Side-chain replacements in a minibinder against RelE

The starting design was a helical minibinder of 71 residues, modelled against a loop surface of the mRNA interferase RelE from Bacillota. All structures and outcomes described here are model predictions, and none was measured in an experiment.

Target sequence: MEWEVEWTDDSRKDLKELDGSLRKQVLQAIKKVKKNPVSIFKNGYGKPLGNKNNVDLTGLYKVVLKKSGIRIVYELVELDGKMTIIVIGARKDEQVYKEAYKRITSQK

Starting binder sequence: ETILQREMKRGNFGDLGTLLNDSELVILIREIMIARGSGDIDAKVEYFKTFTRKDQVRILQETLEIIKAAQ

This is the structural model for those sequences.
């Protein structure tokens, strides 16, 4: 089963700000991850997030591209089979988590 | 009998946080991953250990519910 990838305006901007080589790596990673984006504890690719660094990211997942150090944070809408890309960045985990929290709380 | 076998017999996961100590939570997630044929189990266990106790319990409850539903 393959999940449908959705983008926000913010995550599209993140993708466009990457250089071409990194953008290609991110897109290839997403193509792989969308085949099974569920929790690593359920044999998926996604590392679940929780209450991290004084922010609650329950329901979000991340993957880390080890070669480039890029983090991709996404949300799953299981009823629709959709994975929504929230943040892409070469930032440290703390900065990425704060940005993800900002974006998900501003979407309301 | 493994912790996983015992908890699956109980079939109600609401009390995991009360019934299991910290080391048993870690043993349980490892047993689940072994039973599910996961790769990179040691690395995943180390990631699991980085969660708060509350999040560890939540992760276990969610995973056990999926296993129960698949039976």
């Amino acid at each position: 089963m393959e999940w449908e990838v959705e983008w926000t305006d913010d995550s599209r901007k993140d993708l466009k700000e990457l250089d071409g080589s990194l953008r290609k790596q991110v897109l290839q990673a997403i193509k792989k991850v969308k085949k099974n984006p569920v929790s690593i504890f359920k044999n998926g690719y996604g590392k679940p997030l929780g209450n991290k660094n004084n922010v609650d990211l329950t329901g979000l997942y991340k993957v880390v591209l080890k070669k480039s150090g890029i983090r991709i944070v996404y949300e799953l809408v299981e009823l629709d089979g959709k994975m929504t890309i929230i943040v892409i960045g070469a930032r440290k985990d703390e900065q990425v988590y704060k940005e993800a929290y900002k974006r998900i709380t501003s979407q309301k | 009998e493994t912790i996983l076998q015992r908890e699956m017999k109980r079939g109600n996961f609401g009390d995991l946080g009360t019934l299991l100590n910290d080391s048993e939570l870690v043993i349980l997630i490892r047993e689940i991953m072994i039973a599910r044929g996961s790769g990179d189990i040691d690395a995943k266990v180390e990631y699991f250990k980085t969660f708060t106790r509350k999040d560890q319990v939540r992760i276990l409850q969610e995973t056990l519910e999926i296993i129960k539903a698949a039976q």

Binder I29 and M33 in helix 2, Y47 and F48 in helix 3, and I59 in helix 4 gathered around the ring of target F41. Binder Y47 also lay against target K47 and hydrogen-bonded to the backbone of target P48, while binder F51 rested on target P48 and L49. Binder K44, R58 and I66 met target I40, T58 and K42, respectively. Further hydrogen bonds linked binder R36 and S38 to target N43, binder T50 to target K52, and binder D55 to the backbone of target N51. Each candidate was made from the best design so far and compared with it, and all replacements refer to the binder.

The first candidate, R36L/D55N, ranked worse than the starting design. Binder L36 kept the backbone hydrogen bond to target N43, but the bond from binder position 55 moved from the backbone of target N51 to that of G50, which binder F51 now also touched. Neutralizing the aspartate may have altered how this loop was held, although either replacement could have been responsible.

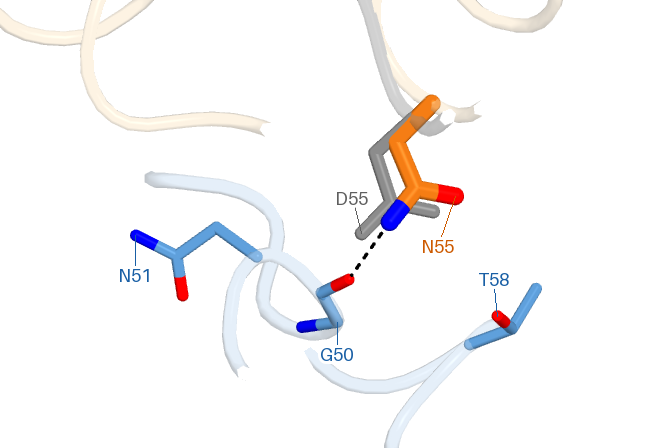
D55N is shown near target G50, N51 and T58, with the old side chain in gray, the new one in orange and target residues in blue. These views use one predicted model apiece and draw its polar contacts as dashes; the description keeps to bonds found in a majority of the models.

Y47M/R58H was predicted to impair binding severely. The model could not place this binder with confidence, so no new contacts could be read. Methionine lacks both the ring that binder Y47 laid against target F41 and K47 and the hydroxyl suited to bonding with the target backbone. Histidine also shortened the side chain that had reached target T58.

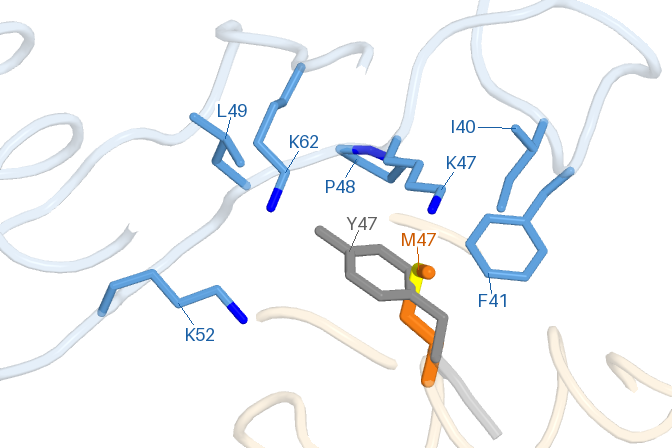
Y47M is shown with target I40, F41, K47, P48, L49, K52 and K62.

R36A/T50H was predicted to be tolerated, ranking about level with the starting design, which was retained. Binder A36 only grazed target N43, binder H50 lost the threonine's hydrogen bond to target K52, and binder Y47 no longer packed against target F41. The two lost hydrogen bonds apparently contributed little, as is common where water can take over as a partner.

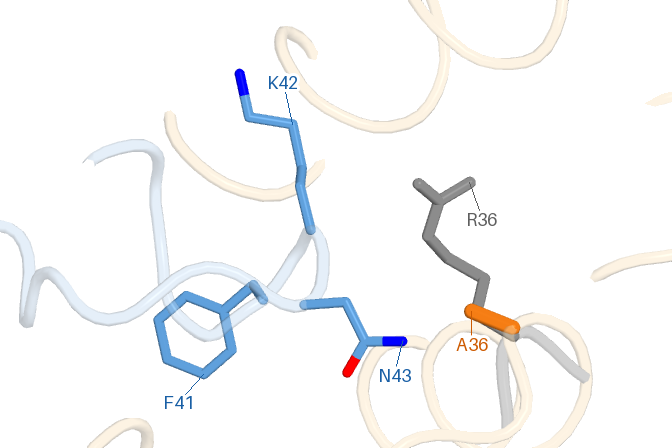
R36A is shown with target F41, K42 and N43.

With Y47F/R58L, the binder was less likely to bind, by the model. Binder F47 sat against target I40, F41 and K47 but had no hydroxyl to offer the backbone of target P48. Binder L58 made no lasting contact, and binder F51 left target L49. Binder E62 gained a salt bridge to target K42, while also approaching the like charge of target E78. The result suggested a role for the tyrosine hydroxyl, without isolating it.

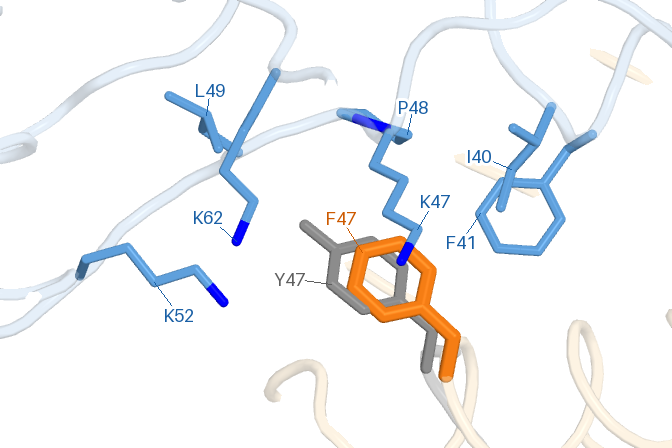
Y47F is shown with target I40, F41, K47, P48, L49, K52 and K62.

The F48L/F51Y candidate ranked far worse. No reliable pose emerged. Leucine removed an aromatic neighbour of target F41, and tyrosine added a polar hydroxyl to the ring that had lain on the nonpolar target P48 and L49. Either change could have disturbed the packing.

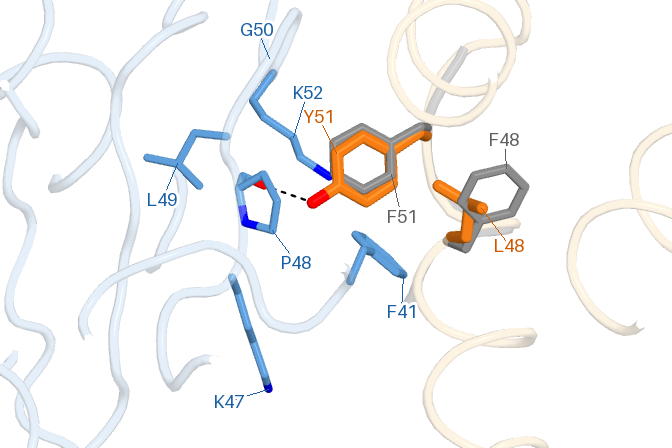
F51Y and F48L are shown with target F41, K47, P48, L49, G50 and K52.

The single replacement T63L was predicted to improve binding greatly and became the best design so far. In helix 4, the threonine had only brushed target F41 and K42, whereas the leucine packed against F41. A longer, nonpolar side chain probably filled a gap beside that ring. Binder K44 gained hydrogen bonds to target N43 and the backbone of target I40, and binder E62 settled against target K42. Binder R36 lost its bond to target N43, and binder R58 its packing against target T58.

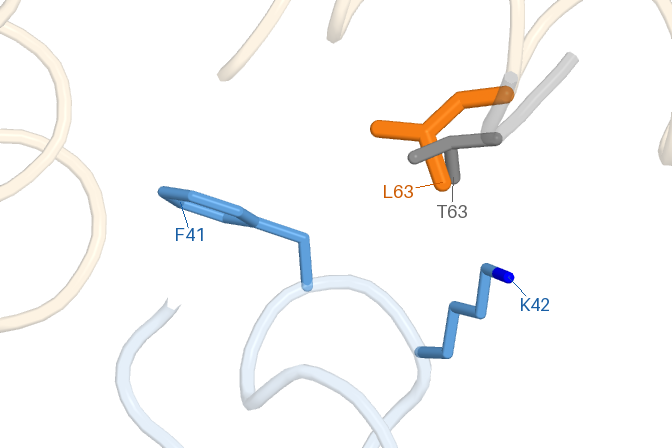
T63L is shown with target F41 and K42.

Y47E, made on the T63L design, was predicted to be highly damaging. The glutamate touched target I40 but reproduced neither the tyrosine's packing against target K47 nor its hydrogen bond to the backbone of target P48. Binder M33 also lost contact with target F41. Although a negative charge might seem suited to a nearby lysine, this single replacement suggested that the site needed the reach and flat surface of tyrosine.

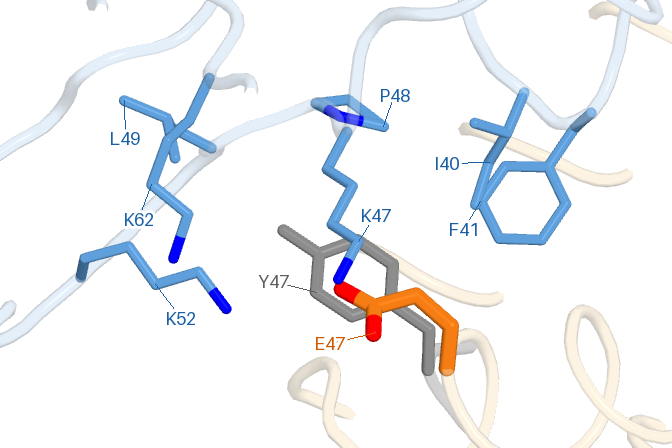
Y47E is shown with target I40, F41, K47, P48, L49, K52 and K62.

M33Q/F51L ranked better and was carried forward alongside T63L. Binder Q33 still packed against target F41 and added a hydrogen bond to its backbone, which methionine cannot donate. The smaller binder L51 only skimmed target F41, P48 and L49, where the phenylalanine had packed. Binder Y47 gained packing against target P48 and binder D55 against target G50, while binder E62 lost its packing against target K42. The new bond was a plausible source of the gain, but neither replacement was tested alone.

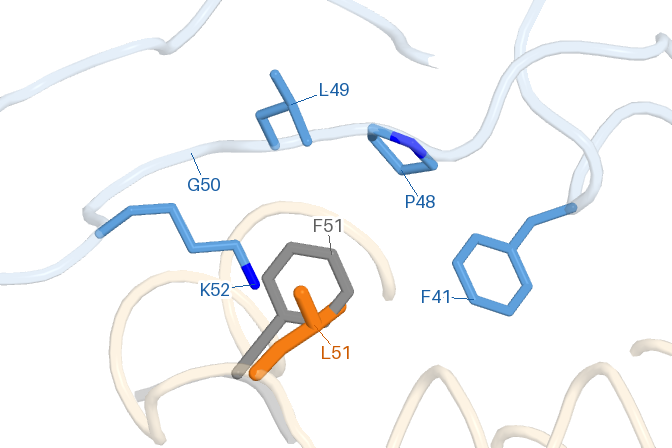
F51L is shown with target F41, P48, L49, G50 and K52.

For F48Y/L63R, the model predicted a large loss of binding. It found no dependable pose. Both original side chains had packed against target F41, and the pair introduced a hydroxyl and a positive charge into that nonpolar cluster. The cost of burying polar groups was a likely explanation.

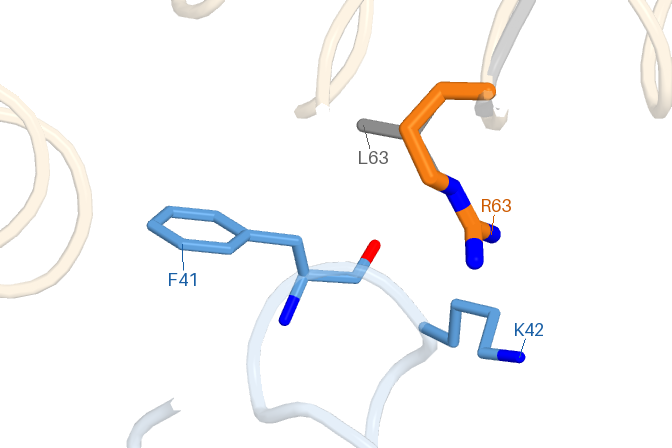
L63R is shown with target F41 and K42, with the variant laid onto the earlier design's pose.

E62R left the binder far less likely to bind, by the model. The complex could no longer be placed confidently. Binder E62, in helix 4, had formed a salt bridge with target K42, so arginine would be expected to turn an attraction into a repulsion.

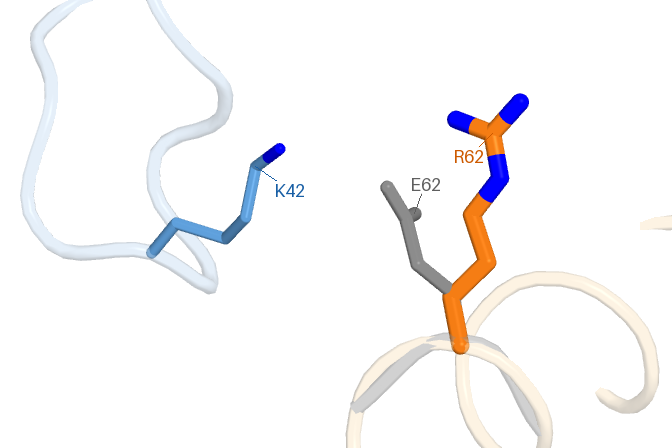
E62R is shown with target K42, with the variant superimposed on the earlier design's pose.

I59S/E62T also ranked far worse. Again the pose was uncertain. Serine removed most of the hydrocarbon that binder I59 had pressed against target F41, and neutral threonine could not form a salt bridge with target K42. This was consistent with a need for the acid at binder position 62, although the two losses could not be separated.

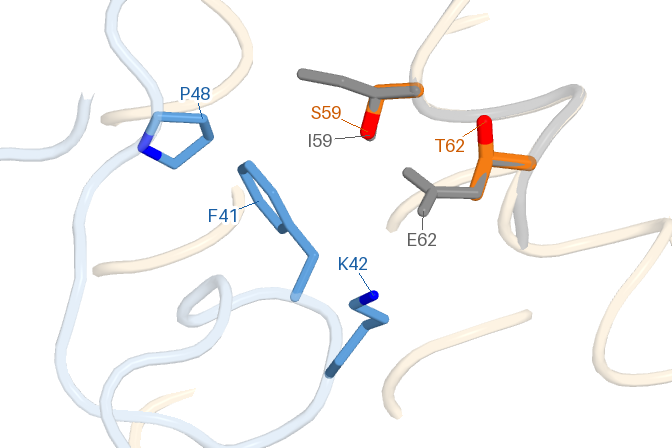
E62T and I59S are shown with target F41, K42 and P48, with the variant laid onto the earlier design's pose.

R36M made no appreciable difference to the ranking and was not adopted. Arginine and methionine alike made only glancing contact with target F41, K42 and N43. As with the earlier alanine, the charge at this position appeared dispensable.

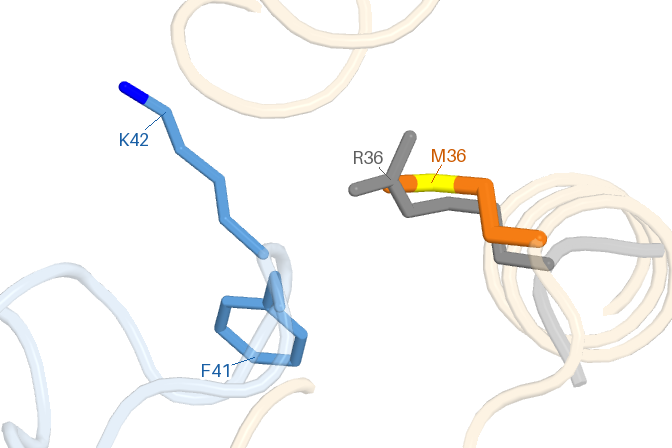
R36M is shown with target F41, K42 and neighbouring structure.

I29L was predicted to be tolerated, with no gain, and isoleucine was kept. Leucine packed against target F41 as isoleucine had, suggesting that the exact branching of this helix 2 side chain mattered little.

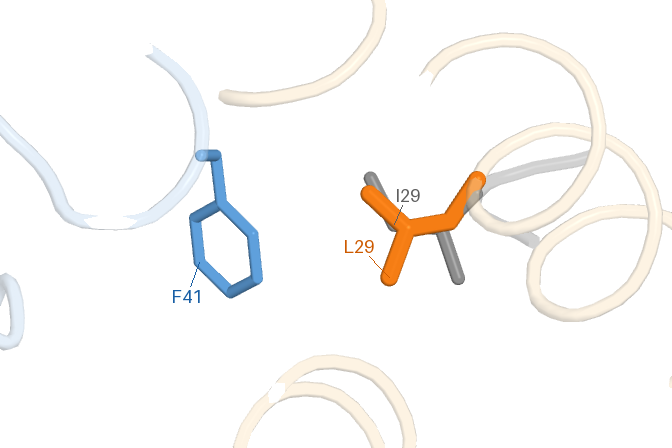
I29L is shown with target F41.

The two loop replacements T18S/T52V were predicted to be advantageous and joined the best design so far. Binder position 18 had no steady contact with the target before or after, and binder position 52 remained just within touch of target N51. Nearby, binder K54 and D55 gained packing against target N51. A subtle shift at the start of helix 4 was possible, but the contacts of the replaced residues did not explain the gain.

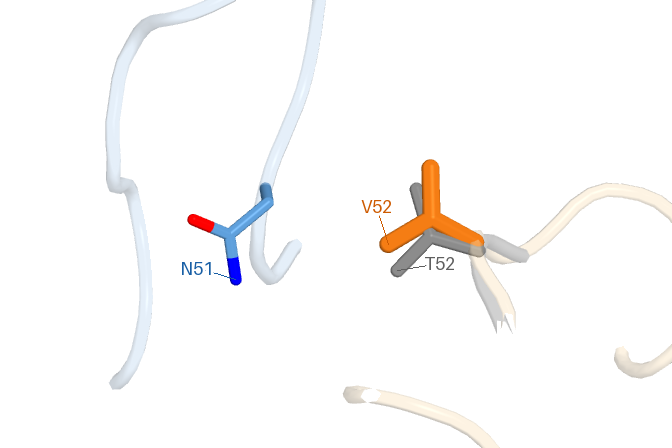
T52V is shown with target N51.

I29T ranked about the same as the best design so far, which remained unchanged. The smaller, more polar threonine hardly reached target F41. Binder L51 now packed against that ring, perhaps compensating, while binder K54 lost its packing against target N51.

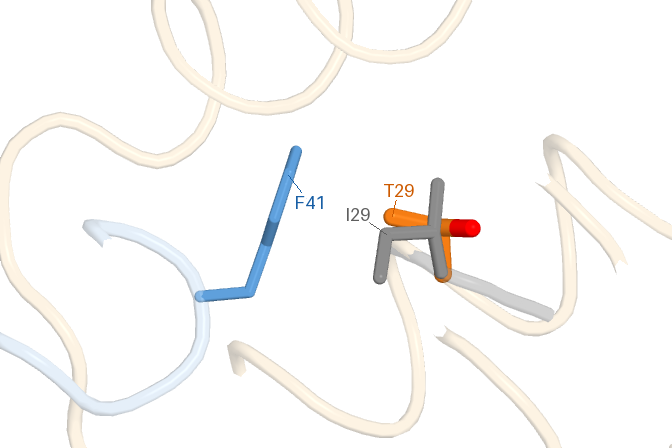
I29T is shown with target F41.

T50E/R58L was predicted to impair binding severely. No trustworthy pose was obtained. Binder T50 had only brushed target K52, and binder R58 target G50 and T58, so the contacts did not account for the size of the loss. Every candidate that replaced binder R58 ranked worse, but each also carried a second replacement.

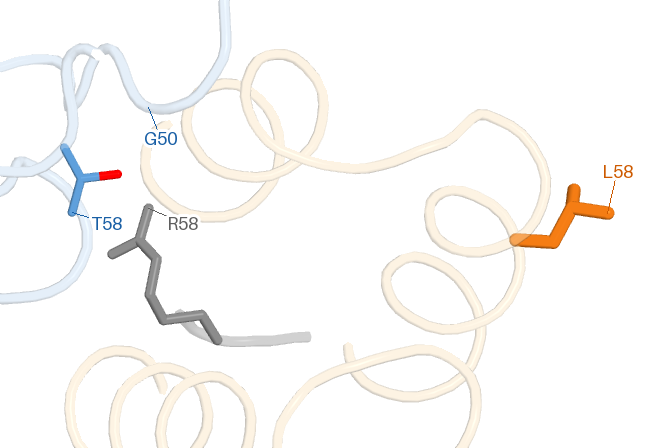
R58L is shown with target G50 and T58, with the variant superimposed on the earlier design's pose.

The best design overall carried T18S/M33Q/F51L/T52V/T63L. It ranked far better than the starting design, and its interface was predicted with confidence.

Final binder sequence: ETILQREMKRGNFGDLGSLLNDSELVILIREIQIARGSGDIDAKVEYFKTLVRKDQVRILQELLEIIKAAQ

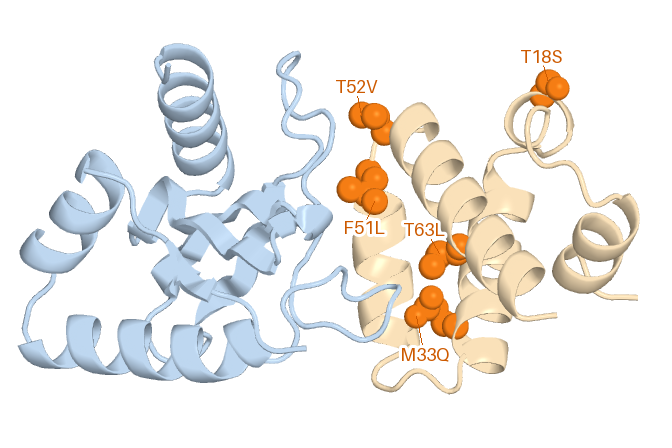
The whole final complex is shown with the target in pale blue, the binder in pale orange and the side chains that differ from the start as orange spheres.

The predictions favored a binder that enclosed target F41 in nonpolar side chains. Leucine at binder position 63 gave the clearest gain, alongside the retained F48 and I59. Around this cluster, the model favored tyrosine at binder position 47, packing against target K47 and bonding to the backbone of target P48, and glutamate at binder position 62, paired with target K42. Glutamine at binder position 33, bonded to the backbone of target F41, was favored together with leucine at 51. The best design also kept binder K44 bonded to target I40 and N43, and binder D55 to target N51, although neither was tested alone. Binder positions 29 and 36 accepted varied side chains. The predictions argued against glutamate in place of binder Y47 and a positive charge facing target K42. Less directly, from paired replacements, they argued against shrinking or adding polarity to binder positions 48, 59 and 63, and against replacing binder R58.